Substitutions in a minibinder against a Streptomyces lipoprotein

Target sequence: MSATAIRRTVLAASAVSLALLATACGGGEQGGEDKGATGGSKSEKPAAKALTAAELEKLVVAKGDVEGHEITKPGKADVFDPGAVSVEKAECEPVGQVLSALPASKPASSVQRLVVQKPEAAKKDMPSMEELAEMTEEEAQQATLDSLDITKTMTSLWSYEGDGAEQTLAALREAGKKCAGGFSMTIDGEKQQVGKVSEEKLSAGEDAVAWTVATKQDGTPGETKVVVFRQGTTLAGFSSFNIAAVTRGEAFEQPTAVIEAQAAKLG

Starting binder, 73 residues: MDEDEEEEKILEKIEKILEKIKEVLEEPLEKAKGLTFPWQKASIYKEIKEKLDKIFELIEKLRKLRRRRRRRR

The predicted pose of the binder on its target:
């Protein structure tokens, strides 16, 4: 084989690297802007488009959308970097991702909000000395526990091209079943044992999965509620915990007010 | 019972109530050490620390008041 033949092959490949280019071509294939008029006997559905980040910003729950809830942009301490989560069993990685408020697969666009439900007891100033003098220990204990009945929900929108949202939700449903018995993961270098993934019945959007996730098999605190529902090309994810419930090792309710409000905005 | 003795009993009761509140707030901090997700742990610490800071301030104020009353005697 001559050096000239090799160089010509490389040049042809360079010209072809147009490539494939290809990559772009693959990305554009389903979106073929010229395909609409030439559809065959059985039409291909138009390629579904992901919502943009600007569109998601308008659709994500915002201040005032959910009565009794404070809604803010999450701070640095509230979120994980992509790649901060490592799951030992590859088949369980989607569960570990959404449990951590991360997308199970890379979206075209995303947005997040931190949603906090505080009871009136949690909003009150500390009692005055005069008020304390009139309390019993039992009253003080109960008032303090009531003030910790705070539910925090990380709410995410993840939008996908094509059928990416459908595929991602299907993968989540399958992973939830395969990993119901628990799995090990690492978050920001800290090892974690997920103890049990229990499926719940919850309807939202066009399709949904809902889980109660225990952090240990022994029924200890750390229950996290997870919901992911699809509307069109977009997944809405919810990862929630309650401070009082974690203290007592008790169950708490899914954040249905937040989920319903988000579904209404998307639908 | 004289006024000073009644006031001391009231101050003692307030201190017991503050210590009970502190005890109830410290329990979730201890349990949070076993929690998985740094954002959940940080969130619990933030909510509890604000309440505990106020409790410590009140307890210190109360103890200074009780010490000062003893010195006046």
């Amino acid at each position: 084989m001559s050096a000239t033949a090799i160089r010509r092959t490389v040049l042809a490949a360079s010209a072809v690297s147009l490539a494939l280019l290809a990559t772009a071509c693959g990305g554009g294939e389903q979106g073929g802007e010229d395909k609409g008029a030439t559809g065959g006997s059985k039409s291909e559905k138009p390629a579904a488009k992901a919502l943009t980040a600007a569109e998601l910003e308008k659709l994500v729950v915002a201040k005032g959308d959910v009565e009794g809830h404070e809604i803010t942009k999450p701070g640095k301490a509230d979120v994980f970097d992509p790649g901060a989560v490592s799951v030992e069993k590859a088949e369980c990685e989607p569960v570990g991702q959404v449990l951590s408020a991360l997308p199970a697969s890379k979206p075209a666009s995303s947005v997040q909000r931190l949603v906090v439900q505080k009871p009136e007891a949690a909003k009150k100033d500390m009692p005055s000395m005069e008020e304390l003098a009139e309390m019993t220990e039992e009253e003080a204990q109960q008032a303090t526990l009531d003030s910790l009945d705070i539910t925090k929900t990380m709410t995410s929108l993840w939008s996908y091209e094509g059928d990416g949202a459908e595929q991602t939700l299907a993968a989540l449903r399958e992973a939830g079943k395969k990993c119901a018995g628990g799995f090990s993961m690492t978050i920001d270098g800290e090892k974690q044992q997920v103890g049990k993934v229990s499926e719940e019945k919850l309807s939202a959007g066009e399709d949904a999965v809902a889980w109660t996730v225990a952090t240990k098999q022994d029924g200890t605190p750390g229950e996290t509620k997870v919901v992911v529902f699809r509307q069109g090309t977009t997944l809405a994810g919810f990862s929630s915990f309650n401070i009082a419930a974690v203290t007592r090792g008790e169950a708490f309710e899914q954040p249905t007010a937040v989920i319903e409000a988000q579904a209404a905005k998307l639908g | 019972m004289d006024e000073d003795e009644e006031e001391e009993k009231i101050l003692e009761k307030i201190e017991k109530i503050l210590e009970k509140i502190k005890e109830v707030l410290e329990e979730p901090l201890e349990k949070a050490k076993g929690l998985t997700f740094p954002w959940q742990k940080a969130s619990i610490y933030k909510e509890i620390k604000e309440k505990l800071d106020k409790i410590f301030e009140l307890i210190e104020k109360l103890r200074k008041l009780r010490r000062r009353r003893r010195r006046r005697r």

The site on the lipoprotein had two parts. Binder helix 1 lay along a helical stretch of the target that included Leu132, Ala140 and Leu148. The binder's loop and the start of helix 2 met target Phe80, Lys152, Ile187 and Phe241, while the far end of helix 2 reached target Met126. All structures and outcomes here came from model predictions, and none was measured.

Each step altered the incumbent, meaning the best design so far, and was compared with it. Substitutions are always in the binder, and the residues they contact are the target's.

The first step, K51N with L62E, was predicted to be neutral. The shorter Asn51 gave up lysine's packing against target Leu148 and only grazed Met126, while Glu62 settled against Met129. One contact may have offset the other. The starting design remained the incumbent.

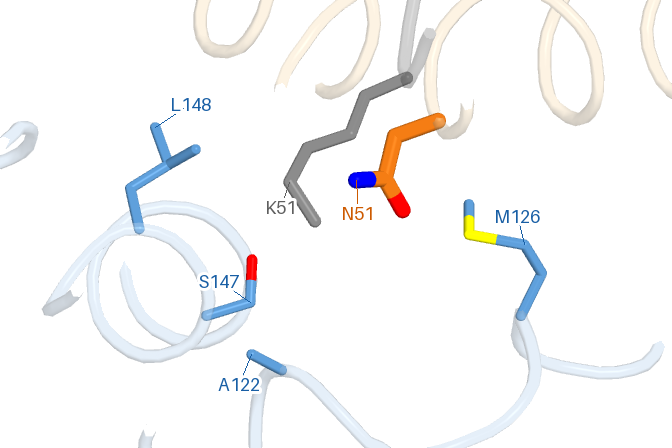
K51N near target Met126, Ser147 and Leu148, with the old side chain gray, the new one orange and target residues blue. Dashes in these pictures mark polar contacts in a single prediction; the text counts only contacts that most of the models share.

I17L and K61S were also predicted to be neutral and were not kept. Leu17 retained target Met135 and Glu137 and traded Thr136 for Leu132, a modest change that fit a swap between similar hydrophobic side chains. Lys61 had no stable partner to lose, and serine just brushed target Met129.

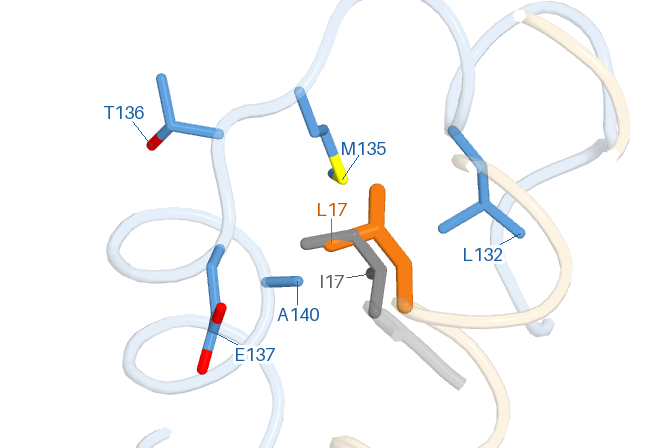
I17L with target Leu132, Met135, Thr136, Glu137 and Ala140.

The prediction for K54Y with I55F was neutral. Where lysine had skimmed target Met126, Tyr54 rested on Met126 and Pro127 and hydrogen-bonded to the Pro127 backbone. Phe55 contacted Pro127 in place of Met126. Hydrogen bonds from binder Lys20 and Lys31 disappeared, perhaps cancelling the gain, and the incumbent stood.

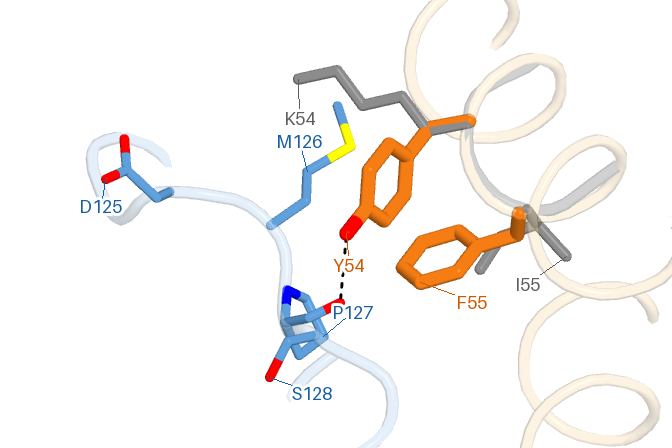
K54Y and I55F beside target Asp125 through Ser128.

K13R together with I21M was predicted to be beneficial. Arg13 preserved lysine's hydrogen bonds to the backbone of target Ala133 and Met135. Met21 kept isoleucine's contact with Ala140 and also reached Leu132. Its longer, flexible side chain plausibly filled this hydrophobic patch better, although neither substitution was tried alone. This design became the incumbent.

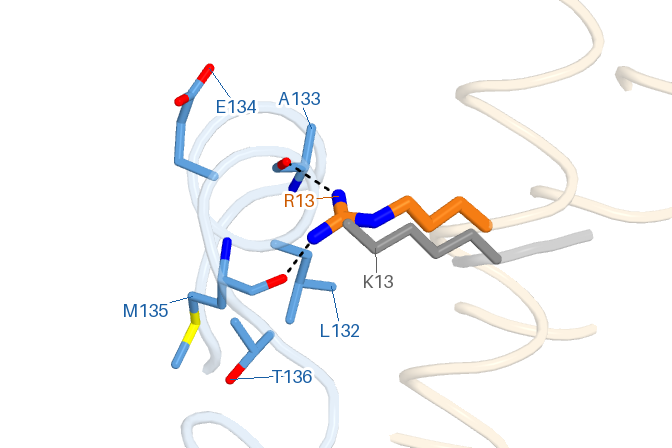
K13R beside target Leu132 through Thr136.

P38L with I48N was predicted to be strongly deleterious. Pro38 had lightly touched target Ile187, Glu190 and Gln192, whereas leucine grazed Ala77. Asn48 exchanged a faint contact with Leu148 for one with Ser147. The binder shifted, and its Met21 left target Leu132. Proline may have shaped the start of helix 2, or asparagine may have weakened that helix. Both were discarded.

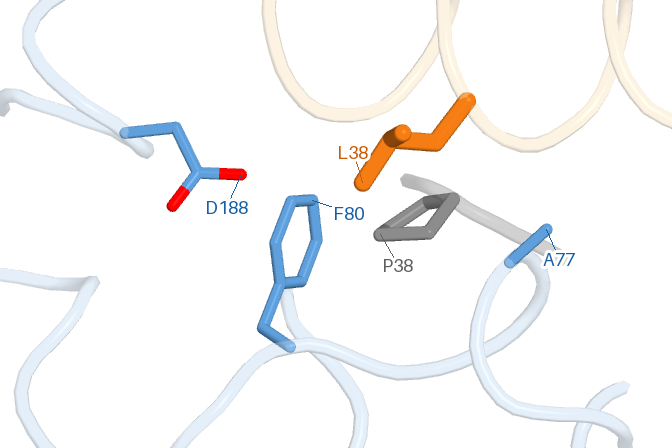
P38L near target Ala77, Phe80 and Asp188, with the old binder superposed on the new pose.

I17Q and E47F came out as deleterious in the prediction and were dropped. Gln17 stayed on target Leu132, swapped Glu137 for Ala140 and hydrogen-bonded to the Met135 backbone. Phe47 added Leu148 to its neighbours Ile150 and Ile243, but could not keep glutamate's salt bridge to Lys152. That loss or the ring's bulk may have outweighed the extra packing.

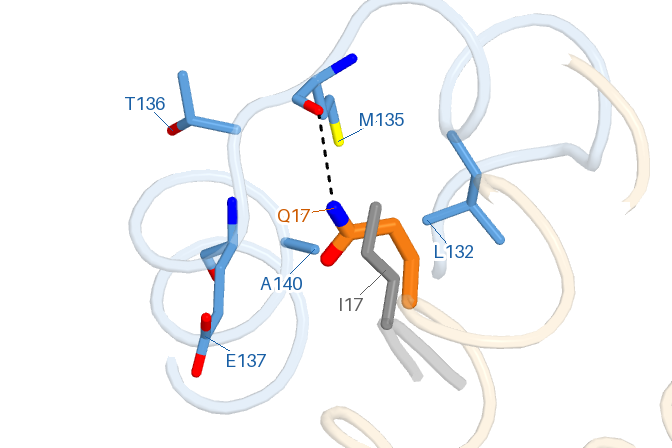
I17Q with target Leu132, Met135, Glu137 and Ala140.

Combining K20M with T36Y was predicted to be deleterious. Met20 kept target Glu137 and Gln141 and added Ala140, but removed a positive charge beside the glutamate. Tyr36 leaned on target Gln192 without the backbone hydrogen bond seen with threonine, and binder Met21 lost target Leu132. The bulky ring may have disturbed the loop's seating. Neither was retained.

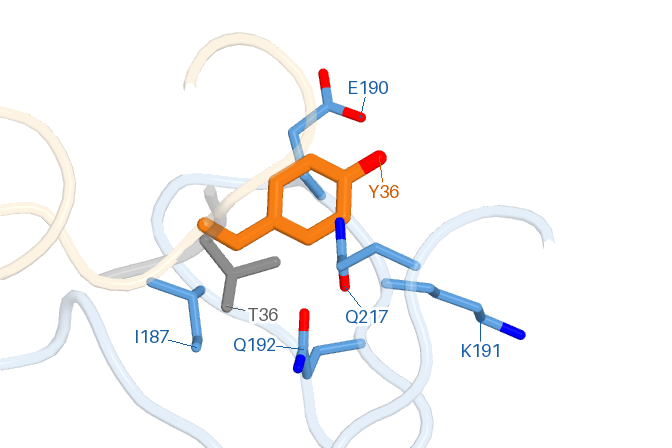
T36Y near target Ile187, Gln192 and Gln217, with the old binder superposed on the new pose.

For L18Y with F37R, the predicted effect was strongly deleterious. Tyr18 still met target Leu132, as leucine had. Phe37 had nestled against Leu99, Ile187 and Thr215, with a backbone hydrogen bond to Gln192, but arginine lay against Phe80 instead. The binder moved, pulling its Met21 off target Leu132 and Ala140. Crowding by tyrosine or a charge in a hydrophobic spot could have been responsible. The incumbent stayed.

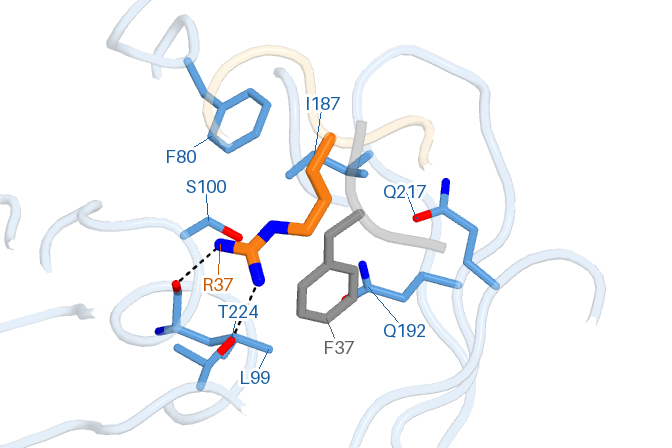
F37R among target Phe80, Leu99, Ile187 and Gln192.

R13V paired with L25T was predicted to be strongly deleterious and was set aside. Val13 touched target Met135, but its side chain could not donate arginine's hydrogen bonds to the Ala133 and Met135 backbone. Leu25 had covered Thr144 and Leu148, whereas the smaller, polar threonine only skimmed Leu148 and Thr247. The binder changed position, probably because helix 1 had lost its anchoring.

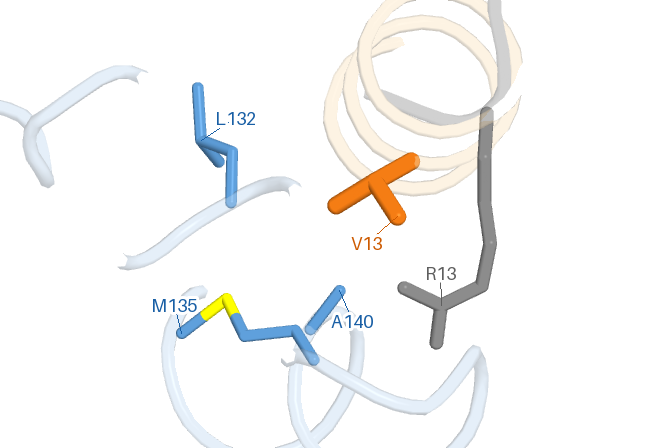
R13V near target Leu132, Met135 and Ala140, with the old binder superposed on the new pose.

I17E and K31E gave a neutral prediction. Glu17 added target Met135, Thr136 and Ala140 to isoleucine's contacts, though it placed a negative charge beside Glu137. Glu31 lost lysine's hydrogen bond to the Thr247 backbone and formed a salt bridge with Lys216, but also approached the like-charged Asp218. Attraction and repulsion may have balanced. The incumbent was unchanged.

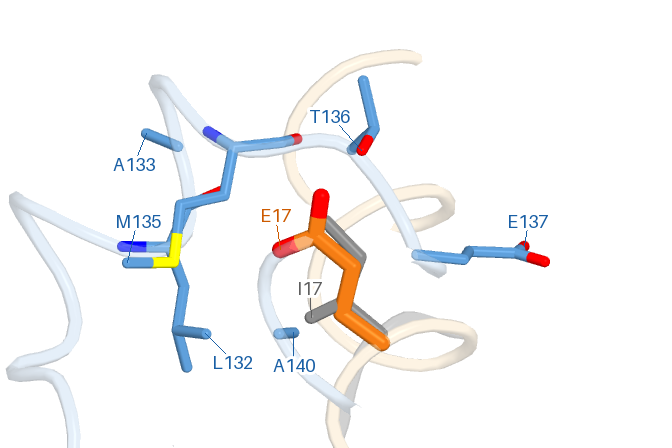
I17E with target Leu132, Met135, Thr136, Glu137 and Ala140.

F37N with L58M was predicted to be beneficial. Asn37 surrendered phenylalanine's packing and only brushed target Phe80, Ile187 and Gln192. Met58 kept leucine's contact with Met126 and extended to Met129. Binder Trp39 also gained a hydrogen bond to target Asp78 and packing against Lys152. The gain could have come from methionine's reach or from a resettled loop. The pair joined Arg13 and Met21 in the new incumbent.

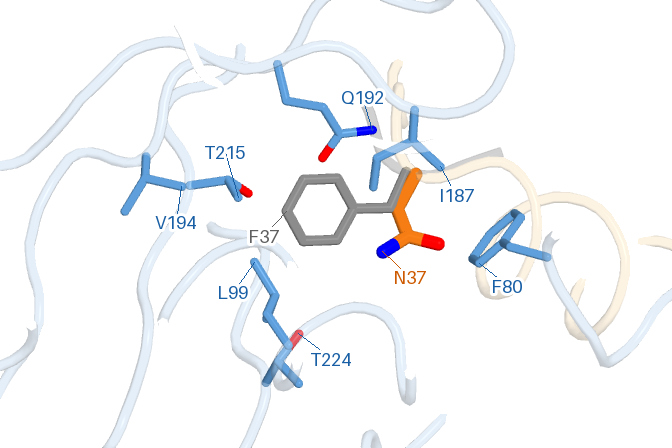
F37N among target Phe80, Leu99, Ile187, Gln192 and Thr215.

A neutral prediction followed for I10T with K16H, which were not adopted. Thr10 grazed target Ala133 just as isoleucine had. His16 hydrogen-bonded to Glu137, which lysine had hardly reached, but binder Ile17 lost its packing on that residue. An exposed hydrogen bond competes with water, which may have limited its value.

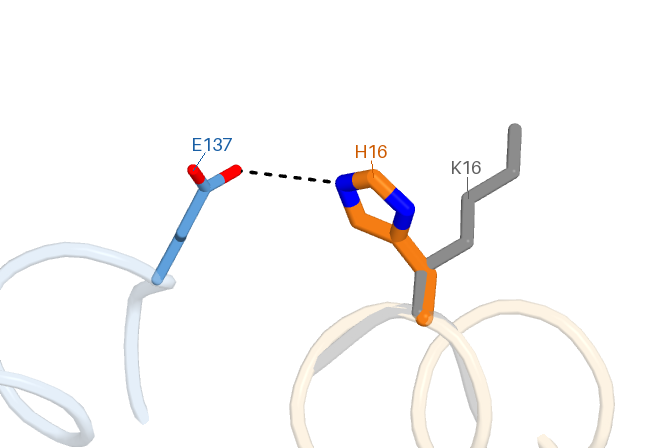
K16H beside target Glu137.

K41R and E47L were predicted to be neutral. Arg41 formed a salt bridge with target Glu190, where lysine had lacked a stable partner. Leu47 added Leu148 to glutamate's contacts with Ile150 and Ile243. This incumbent had no salt bridge at position 47 to lose. The added contacts did not explain the lack of gain, and neither substitution was kept.

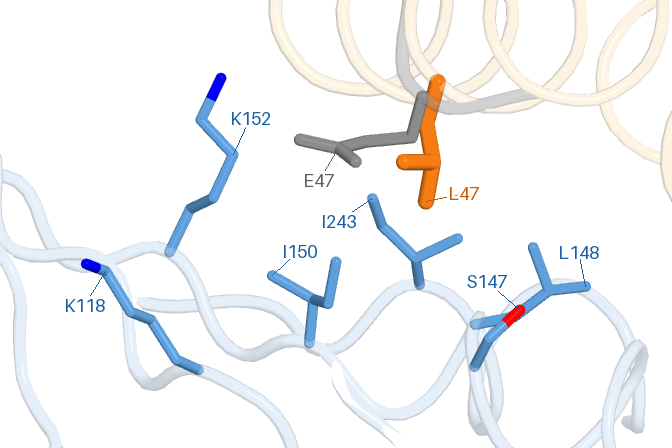
E47L among target Leu148, Ile150, Lys152 and Ile243.

The step carrying I17M and S43E was predicted to be neutral. Met17 added target Met135 to Leu132 and Glu137. Glu43 kept serine's packing on Lys152 and Phe241 and made a salt bridge with Lys152, but sat near the like-charged Asp78. Binder Trp39 also lost its contact with target Lys152. These effects may have cancelled, and the incumbent held.

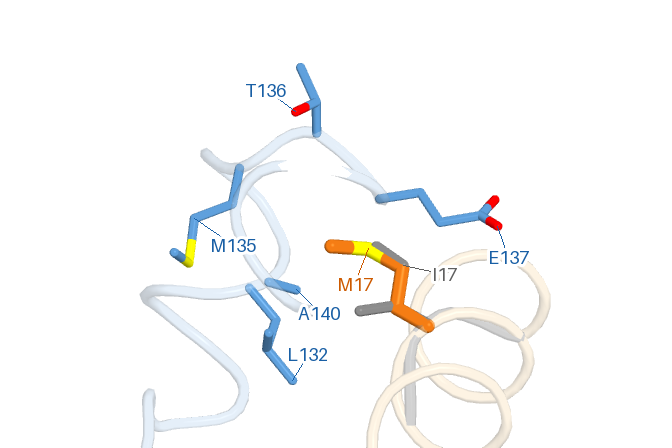
I17M with target Leu132, Met135, Glu137 and Ala140.

I10E with K61R was neutral in the prediction and was not carried forward. Before and after, position 10 only grazed target Ala133 and position 61 only grazed Met129. Both probably lay too far toward the rim for their chemistry to matter much.

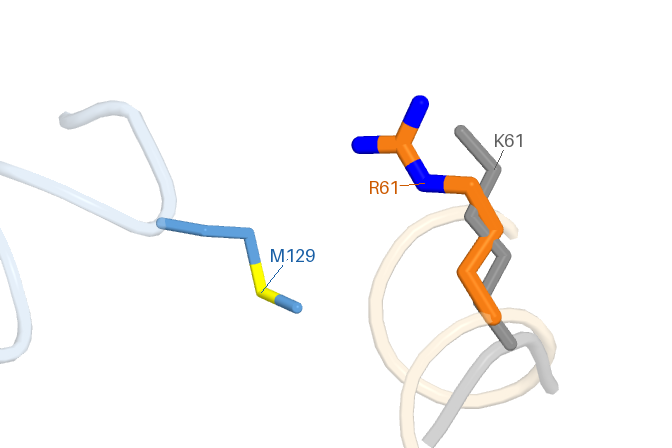
K61R near target Met129.

K20S and I48M were predicted to be neutral, leaving the incumbent in place. Ser20 still touched target Glu137 and Gln141 but lost a backbone hydrogen bond to Gln141, so lysine appeared dispensable here. Met48 rested on Leu148, which isoleucine had only brushed, and may have made up for that loss.

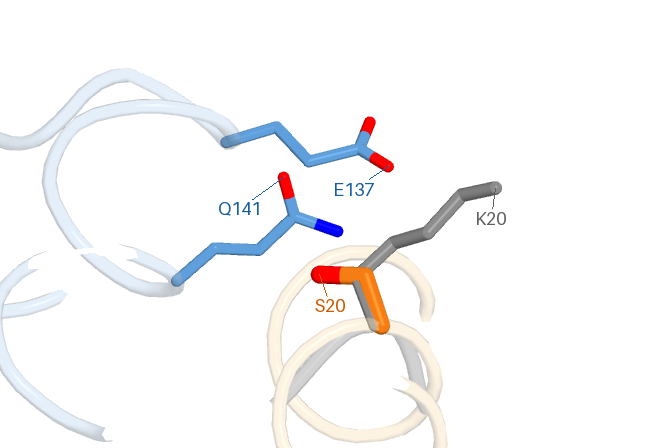
K20S beside target Glu137 and Gln141.

The best design carried K13R, I21M, F37N and L58M. It was predicted to improve on the start and had a confidently modelled interface.

Final binder: MDEDEEEEKILERIEKILEKMKEVLEEPLEKAKGLTNPWQKASIYKEIKEKLDKIFEMIEKLRKLRRRRRRRR

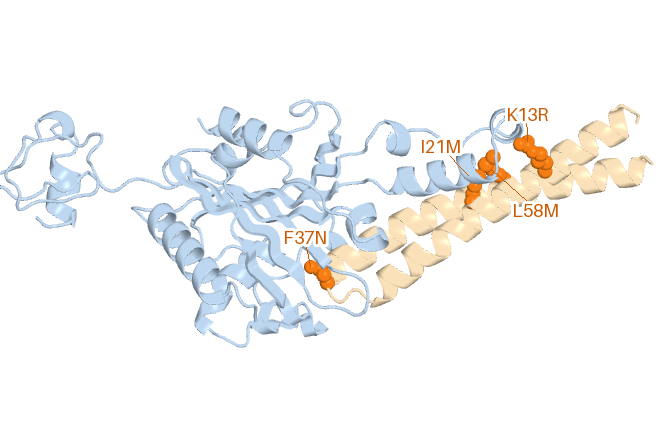
The final complex, with the target pale blue, the binder pale orange and side chains that differ from the start as orange spheres.

Because substitutions came in pairs, the lessons for single positions were inferences. On binder helix 1, the predictions favored a long hydrogen-bond donor at 13 for the backbone of target Ala133 and Met135. They also favored hydrophobic side chains at 14, 18, 21 and 25 along target Leu132, Ala140 and Leu148, with methionine at 21. On helix 2, the favored design had methionine at 58 against target Met126 and Met129. Binder Trp39, Gln40 and Ile44 gathered around target Phe241, but were never varied.

Binder position 37 did not need an aromatic ring, position 17 accepted leucine, methionine or glutamate, and positions 10 and 61 seemed permissive. New salt bridges brought no clear predicted gain. The predictions argued most strongly against valine at 13 with threonine at 25, tyrosine at 18 with arginine at 37, and leucine at 38 with asparagine at 48, each of which displaced the binder. Less strongly, they disfavored glutamine at 17 with phenylalanine at 47, and methionine at 20 with tyrosine at 36.